Changing a minibinder against a bacterial YHS domain-containing protein

Target, a bacterial YHS domain-containing protein: MELRFYTENGVAIRGTDPVAYFQQSQPVPGKSEYTYEWMNATWQFASAENRDSFAKNPEKYAPQYGGFCAWAVSRGYTASTQPDAWKIVDGKLYLNYNRQVQKSWEKDIPGNITKANRNWPGVLNKG

Starting minibinder: SSSEEVEKLIDAAMFLLFKIVEALIKEAKENGNYELARKIKERANRALEFLFELQEDFEEEANQ

The two are predicted to dock like this:
Amino acid sequence: MELRFYTENGVAIRGTDPVAYFQQSQPVPGKSEYTYEWMNATWQFASAENRDSFAKNPEKYAPQYGGFCAWAVSRGYTASTQPDAWKIVDGKLYLNYNRQVQKSWEKDIPGNITKANRNWPGVLNKG
Amino acid sequence: SSSEEVEKLIDAAMFLLFKIVEALIKEAKENGNYELARKIKERANRALEFLFELQEDFEEEANQ
């Protein structure tokens, strides 16, 4: 099965709680005692409540482009992401390589989303 | 056009930079050398900034 989410040792998005981005507007580290297995990845959460919210509707909270760098995907390749390089646009979570790449991505959010949507998920076959 | 060729080269450089840096950081961490991993990440961020600035400069030149 092809890997669809950015993971480190099987853990999605560096162990950051994806629900917290929506509810607290900040990156919150997840804990190993609050996990959910989804799409061949281990997701970690700051609380059981956030884990249960994710389990009910993972697509609502999971980052776009598998949690890979949204700017890189717009350019036709994948890269890792950092928890503090994030933005929610129209109810969807986007992650980027770092804050500097985030700033570049933000210069044309609609254009970069359009390009990335065109490239995803095909970019996973490029390596 | 030469502008399109340069853009493709910068994209290729960014792609290779991401892959090399991720591999080097992984190796440094596996060896327990977290200070080296931090330095590599810091240098990678500067290299990305340089490549972004070049890309912006060429886009501005093309729009004259």

All structures and effects on binding described here are computed, and none has been tested experimentally.

The first variant carries F18L, and its predicted affinity seems about the same as that of the starting design. In the binder's first helix, F18 packs against target Y77, A79 and Y97. Leucine keeps both tyrosines and trades A79 for W71, suggesting that this hydrophobic site does not require an aromatic ring. The starting sequence remains the working design.

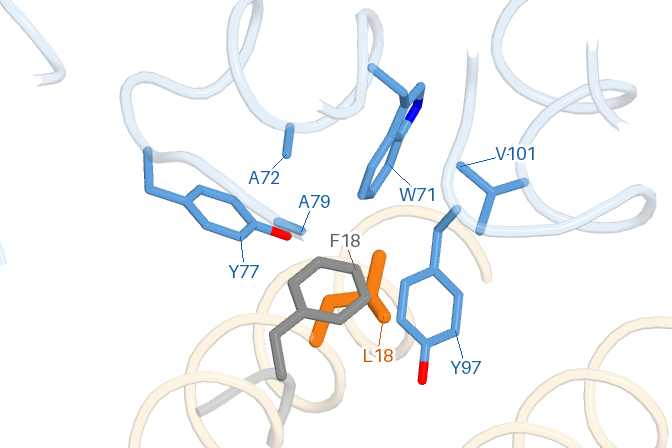
F18L near target W71, Y77, A79 and Y97, with the old side chain gray, the new one orange and target residues blue. Each close-up shows one of several predicted models, with close polar atoms joined by dashes; some don't hold up in repeat predictions, and the text doesn't count them.

Benchmarked against the working design, F18Q/E22K/F52L ranks lower for predicted binding and is dropped. Originally, binder E22 hydrogen-bonds to the target's S80 backbone, and F52, in the second helix, rests on target W71, V101 and S104. The variant cannot be placed reliably. Polar glutamine in a hydrophobic site and the charge reversal are both plausible costs, but the mutations cannot be judged separately.

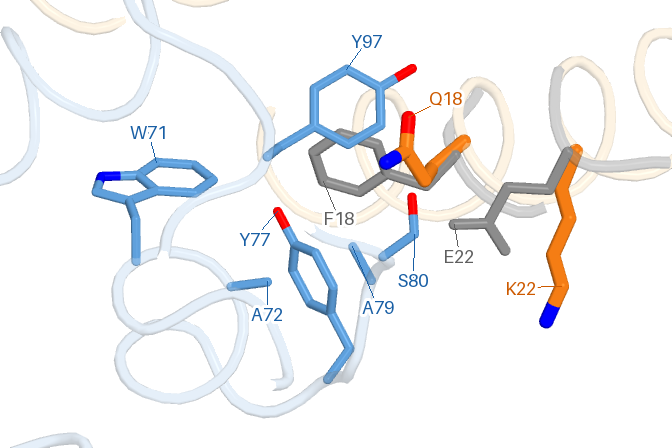
F18Q and E22K, laid onto the earlier design's pose, near target Y77, A79, S80 and Y97.

Under K41Q, predicted affinity goes up. The lysine, in the second helix, only grazes target Q82, whereas glutamine hydrogen-bonds to target Y97. A shorter, neutral amide that can both donate and accept hydrogen bonds apparently suits this spot, even though binder E49 loses contact with target Q100. This becomes the working design.

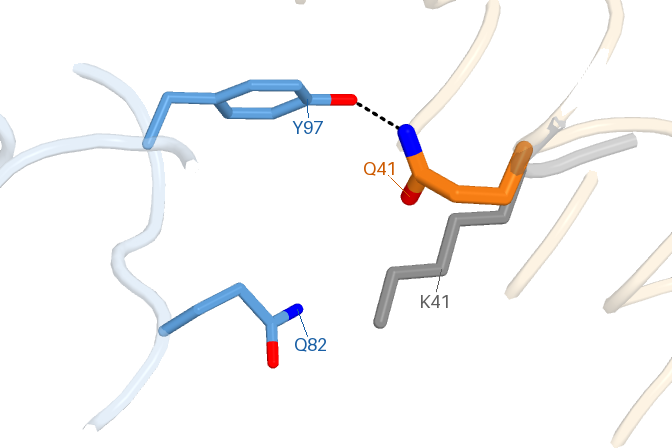
K41Q beside target Q82 and Y97.

With Q41F/N45W/F52V, predicted affinity appears far lower, and the variant is discarded. It removes the side chains that hydrogen-bond to target Y97 and N98, and shrinks the one lying across target W71, Q100, V101 and S104. No dependable bound arrangement emerges. Large rings may fit this polar patch poorly, though no single mutation can be blamed.

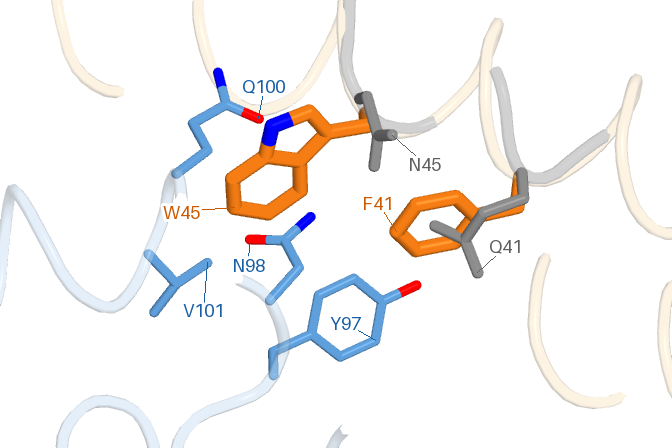
N45W and Q41F, laid onto the earlier design's pose, near target Y97, N98 and Q100.

N45Q ranks far below the working design for predicted binding and is set aside. Binder N45 hydrogen-bonds to target N98 and also forms a backbone hydrogen bond with target Q100. Glutamine offers the same amide on a longer stem, yet leaves the binder's placement uncertain. The likely lesson is that reach matters here as well as polarity.

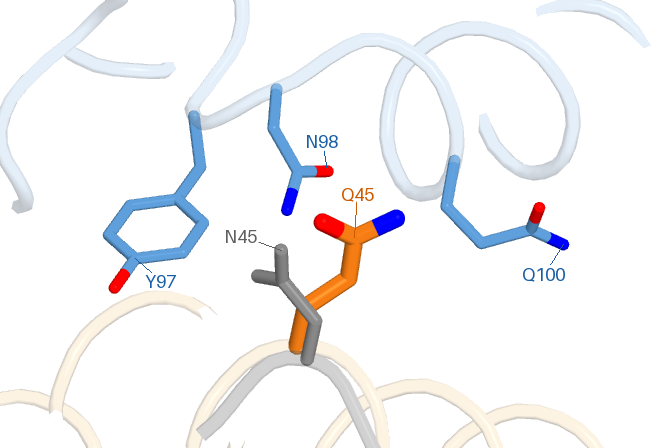
N45Q near target Y97, N98 and Q100.

Under K19R, computed affinity holds roughly steady. In the working design, this first-helix lysine just brushes target T78, while arginine hydrogen-bonds to that residue's backbone. The bond brings no clear benefit, perhaps because fixing a long, flexible side chain has its own cost. K19 stays.

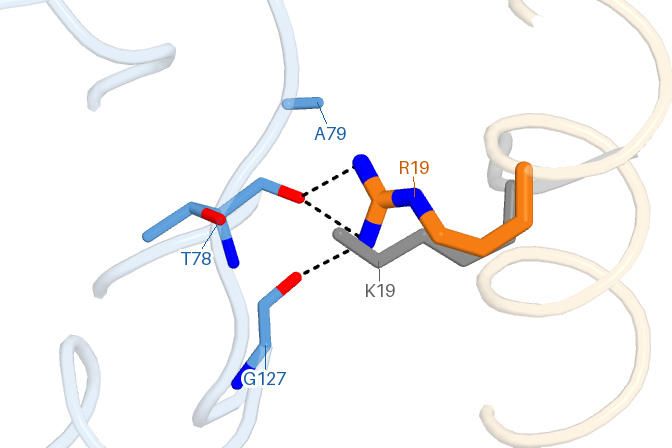
K19R near target T78, A79 and G127.

F52L on its own seems to have higher predicted affinity than the working design, which it replaces. Leucine keeps phenylalanine's packing against target W71, Q100 and V101 but gives up S104. The contacts do not explain the gain, although a smaller hydrophobic group may settle more easily here. In hindsight, F52L is an unlikely cause of the setback with F18Q/E22K/F52L.

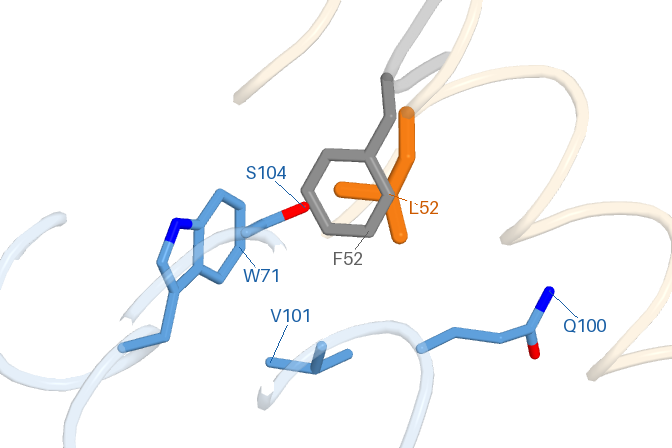
F52L beside target W71, Q100, V101 and S104.

Against this working design, F15I/F18M/E22D ranks far higher for predicted binding, and all three first-helix mutations are kept. F15 touches only target Y77, while I15 also reaches W71, A72 and R75. M18 retains target A79 and Y97 and exchanges Y77 for W71 and V101. E22 by now has no stable partner, but the shorter D22 nestles against target S80, hydrogen-bonding to its side chain and backbone.

Elsewhere, binder D11 gains packing on target W71, K19 bonds to the target's T78 backbone and K29 forms a salt bridge with target E8, while binder L52 leaves W71 and V101. Replacing rigid rings with aliphatic side chains may let the helix sit more snugly, but the credit belongs to the set.

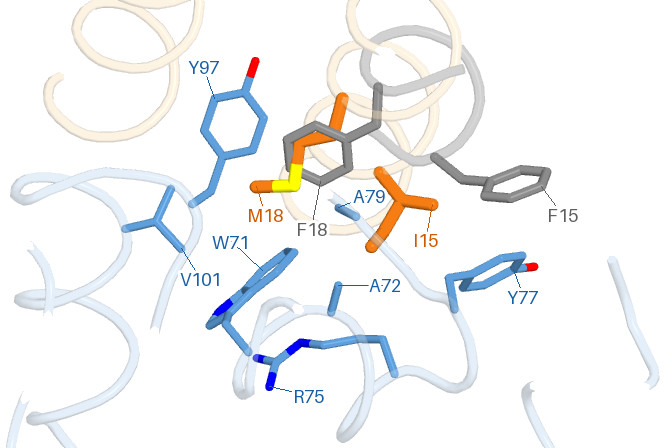
F18M and F15I among target W71, A72, R75, Y77, A79, Y97 and V101.

Under I15M, predicted affinity goes down, so isoleucine stays. Methionine holds on to target Y77 but loses W71, A72 and R75, and the salt bridge between binder E59 and target K107 also disappears. Hydrophobicity alone seems insufficient: isoleucine's compact branch probably fills this site better than an unbranched chain.

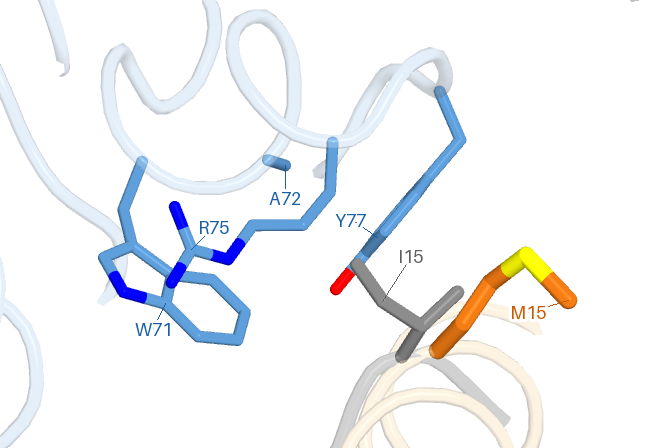
I15M near target W71, A72, R75 and Y77.

The predicted affinity of N45D looks much like the working design's, and N45 is retained. Aspartate preserves the hydrogen bond to target N98 and has nearly the same shape as asparagine. Together with N45Q, this suggests that the position is more sensitive to length than to a negative charge.

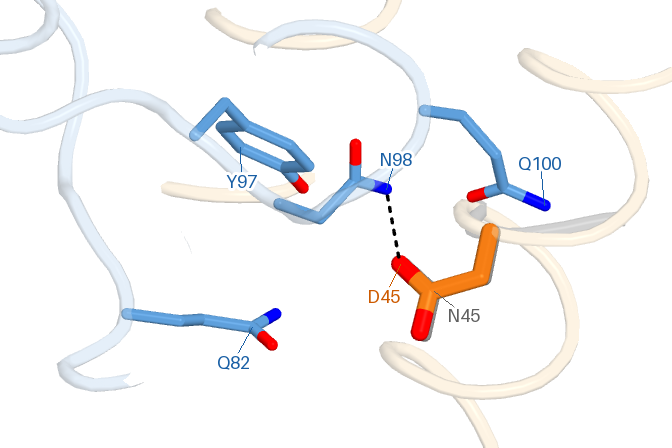
N45D near target Q82, Y97, N98 and Q100.

Compared with the working design, D11F ranks far lower for predicted binding and is rejected. Early in the first helix, D11 both packs on target W71 and forms a salt bridge with target R75. Phenylalanine keeps the packing but cannot supply the charge. The lost ion pair probably matters, and the ring's bulk may add to the cost.

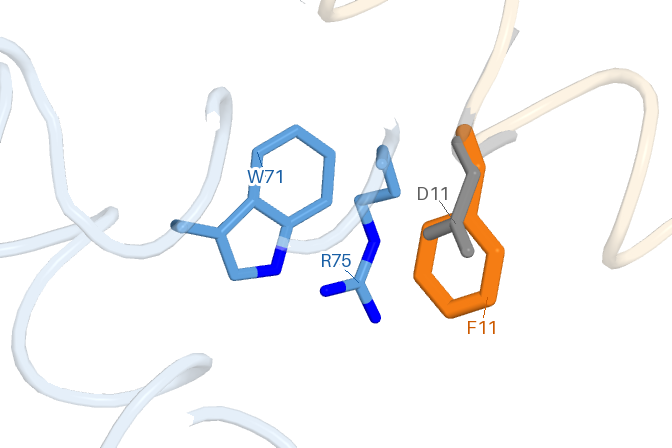
D11F beside target W71 and R75.

Under M14V/K19R/L24Q, all in the first helix, modeled affinity stays about level, so none is adopted. V14 packs on target W71 as methionine does. R19 keeps the bond to the target's T78 backbone, adds one to the G127 backbone and leans on Y77. Position 24 has no lasting target contact either way. Again arginine's added contacts come without a net gain, though opposing effects could cancel.

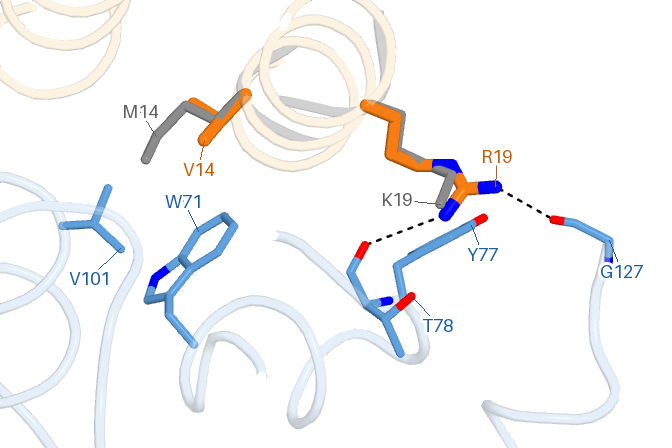
K19R and M14V near target W71, Y77, T78, V101 and G127.

E59M apparently leaves predicted affinity about the same and is not kept. Near the end of the second helix, E59 forms a salt bridge with target K107, while methionine finds no stable partner. This ion pair seems dispensable, perhaps because water competes for it at the edge of the interface.

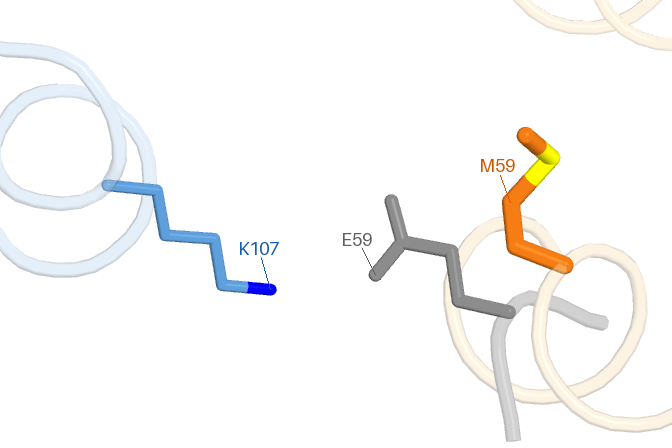
E59M near target K107.

S3P/L48I/L54I ranks above the working design for predicted binding and takes its place. In the second helix, L48 packs on target Y97, and I48 extends that contact to V101. Binder D11 also gains packing on target R75, while K19 loses its bond to T78. Positions 3 and 54 make no sustained target contact before or after. The differently branched I48 is the most direct explanation, but the other mutations could act through the binder's fold.

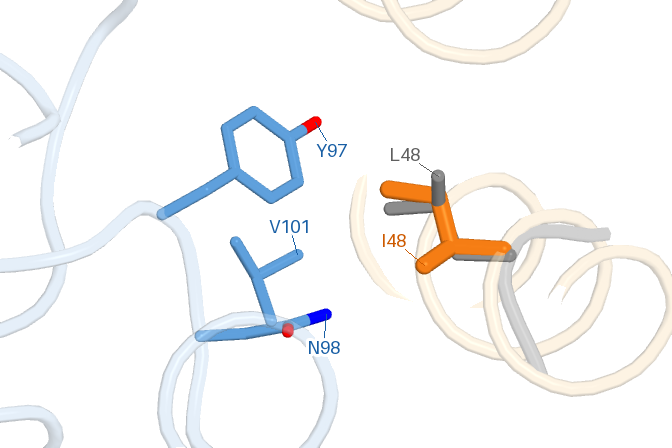
L48I beside target Y97, N98 and V101.

Under D11L/M14V/L52N, predicted affinity falls sharply, and the variant is dropped. L11 still packs on target W71 and R75 but cannot form the salt bridge, and V14 still meets W71. Polar N52 only skims target Q100 and S104, where leucine packs. Binder M18 also loses target V101. The result echoes D11F, although the changes at 14 and 52 may contribute.

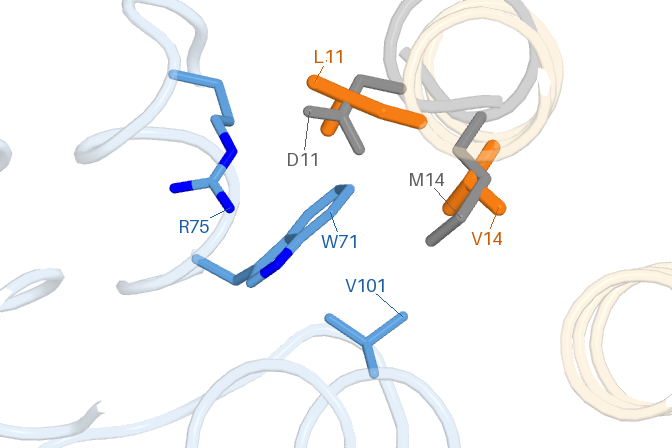
D11L and M14V near target W71, R75 and V101.

With E7D, predicted affinity seems essentially unchanged, and E7 stays. This first-helix glutamate forms a salt bridge with target R75, which the shorter aspartate does not maintain. Binder D11 still pairs with that arginine, which may be why the loss is tolerated.

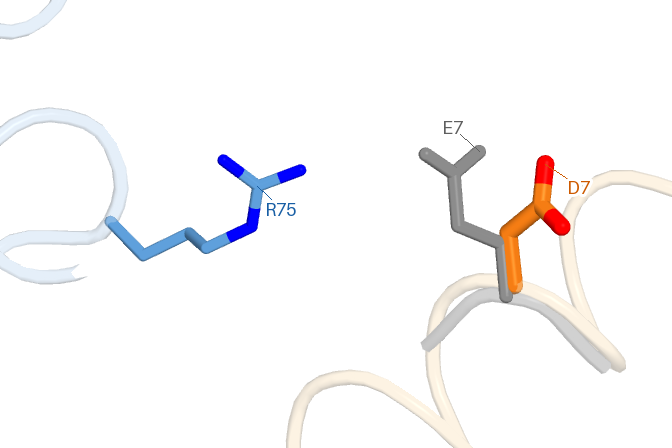
E7D near target R75.

Benchmarked against the working design, M14F ranks far lower for predicted binding and is discarded. Both side chains pack on target W71, and the only contact lost is the seemingly dispensable bridge from binder E59 to target K107, so the contacts do not account for the drop. Since valine is tolerated here in M14V/K19R/L24Q, the rigid ring may simply be too bulky.

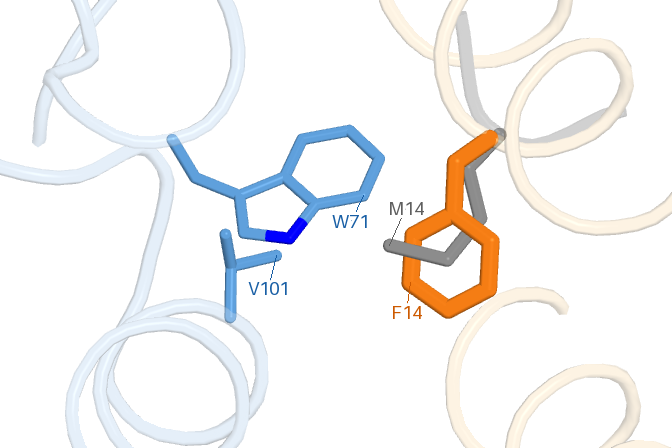
M14F beside target W71 and V101.

The best design overall carries S3P/F15I/F18M/E22D/K41Q/L48I/F52L/L54I. Its interface is modeled with confidence, and its predicted binding is far better than the starting design's.

Final minibinder: SSPEEVEKLIDAAMILLMKIVDALIKEAKENGNYELARKIQERANRAIEFLLEIQEDFEEEANQ

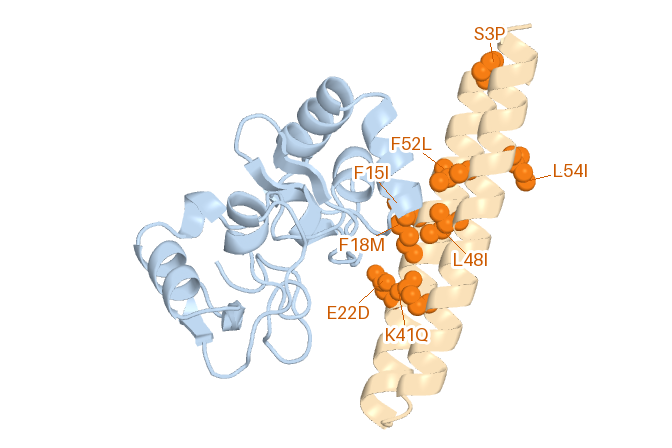
The final complex, with the target pale blue, the binder pale orange and side chains that differ from the start as orange spheres.

The predictions favor a binder that covers target W71, Y77, A79, Y97 and V101 with medium-sized, nonaromatic hydrophobic side chains: methionine at binder positions 14 and 18 and isoleucine at 15 and 48, with leucine at 52 against target Q100 and S104. Around this core, they favor aspartate at 11 for target R75, glutamine at 41 for target Q82 and Y97, and a short asparagine or aspartate at 45 for target N98. Aspartate at 22 fits target S80, though its benefit, like that of M18 and I48, appears only in combination.

The predictions weigh against hydrophobic replacements for binder D11, phenylalanine at 14, methionine at 15 and longer side chains at 45. Polar residues at 18 and 52 are also suspect, on evidence from combined mutations only. Additional hydrogen bonds from position 19 and the salt bridges from 7 and 59 appear to matter little.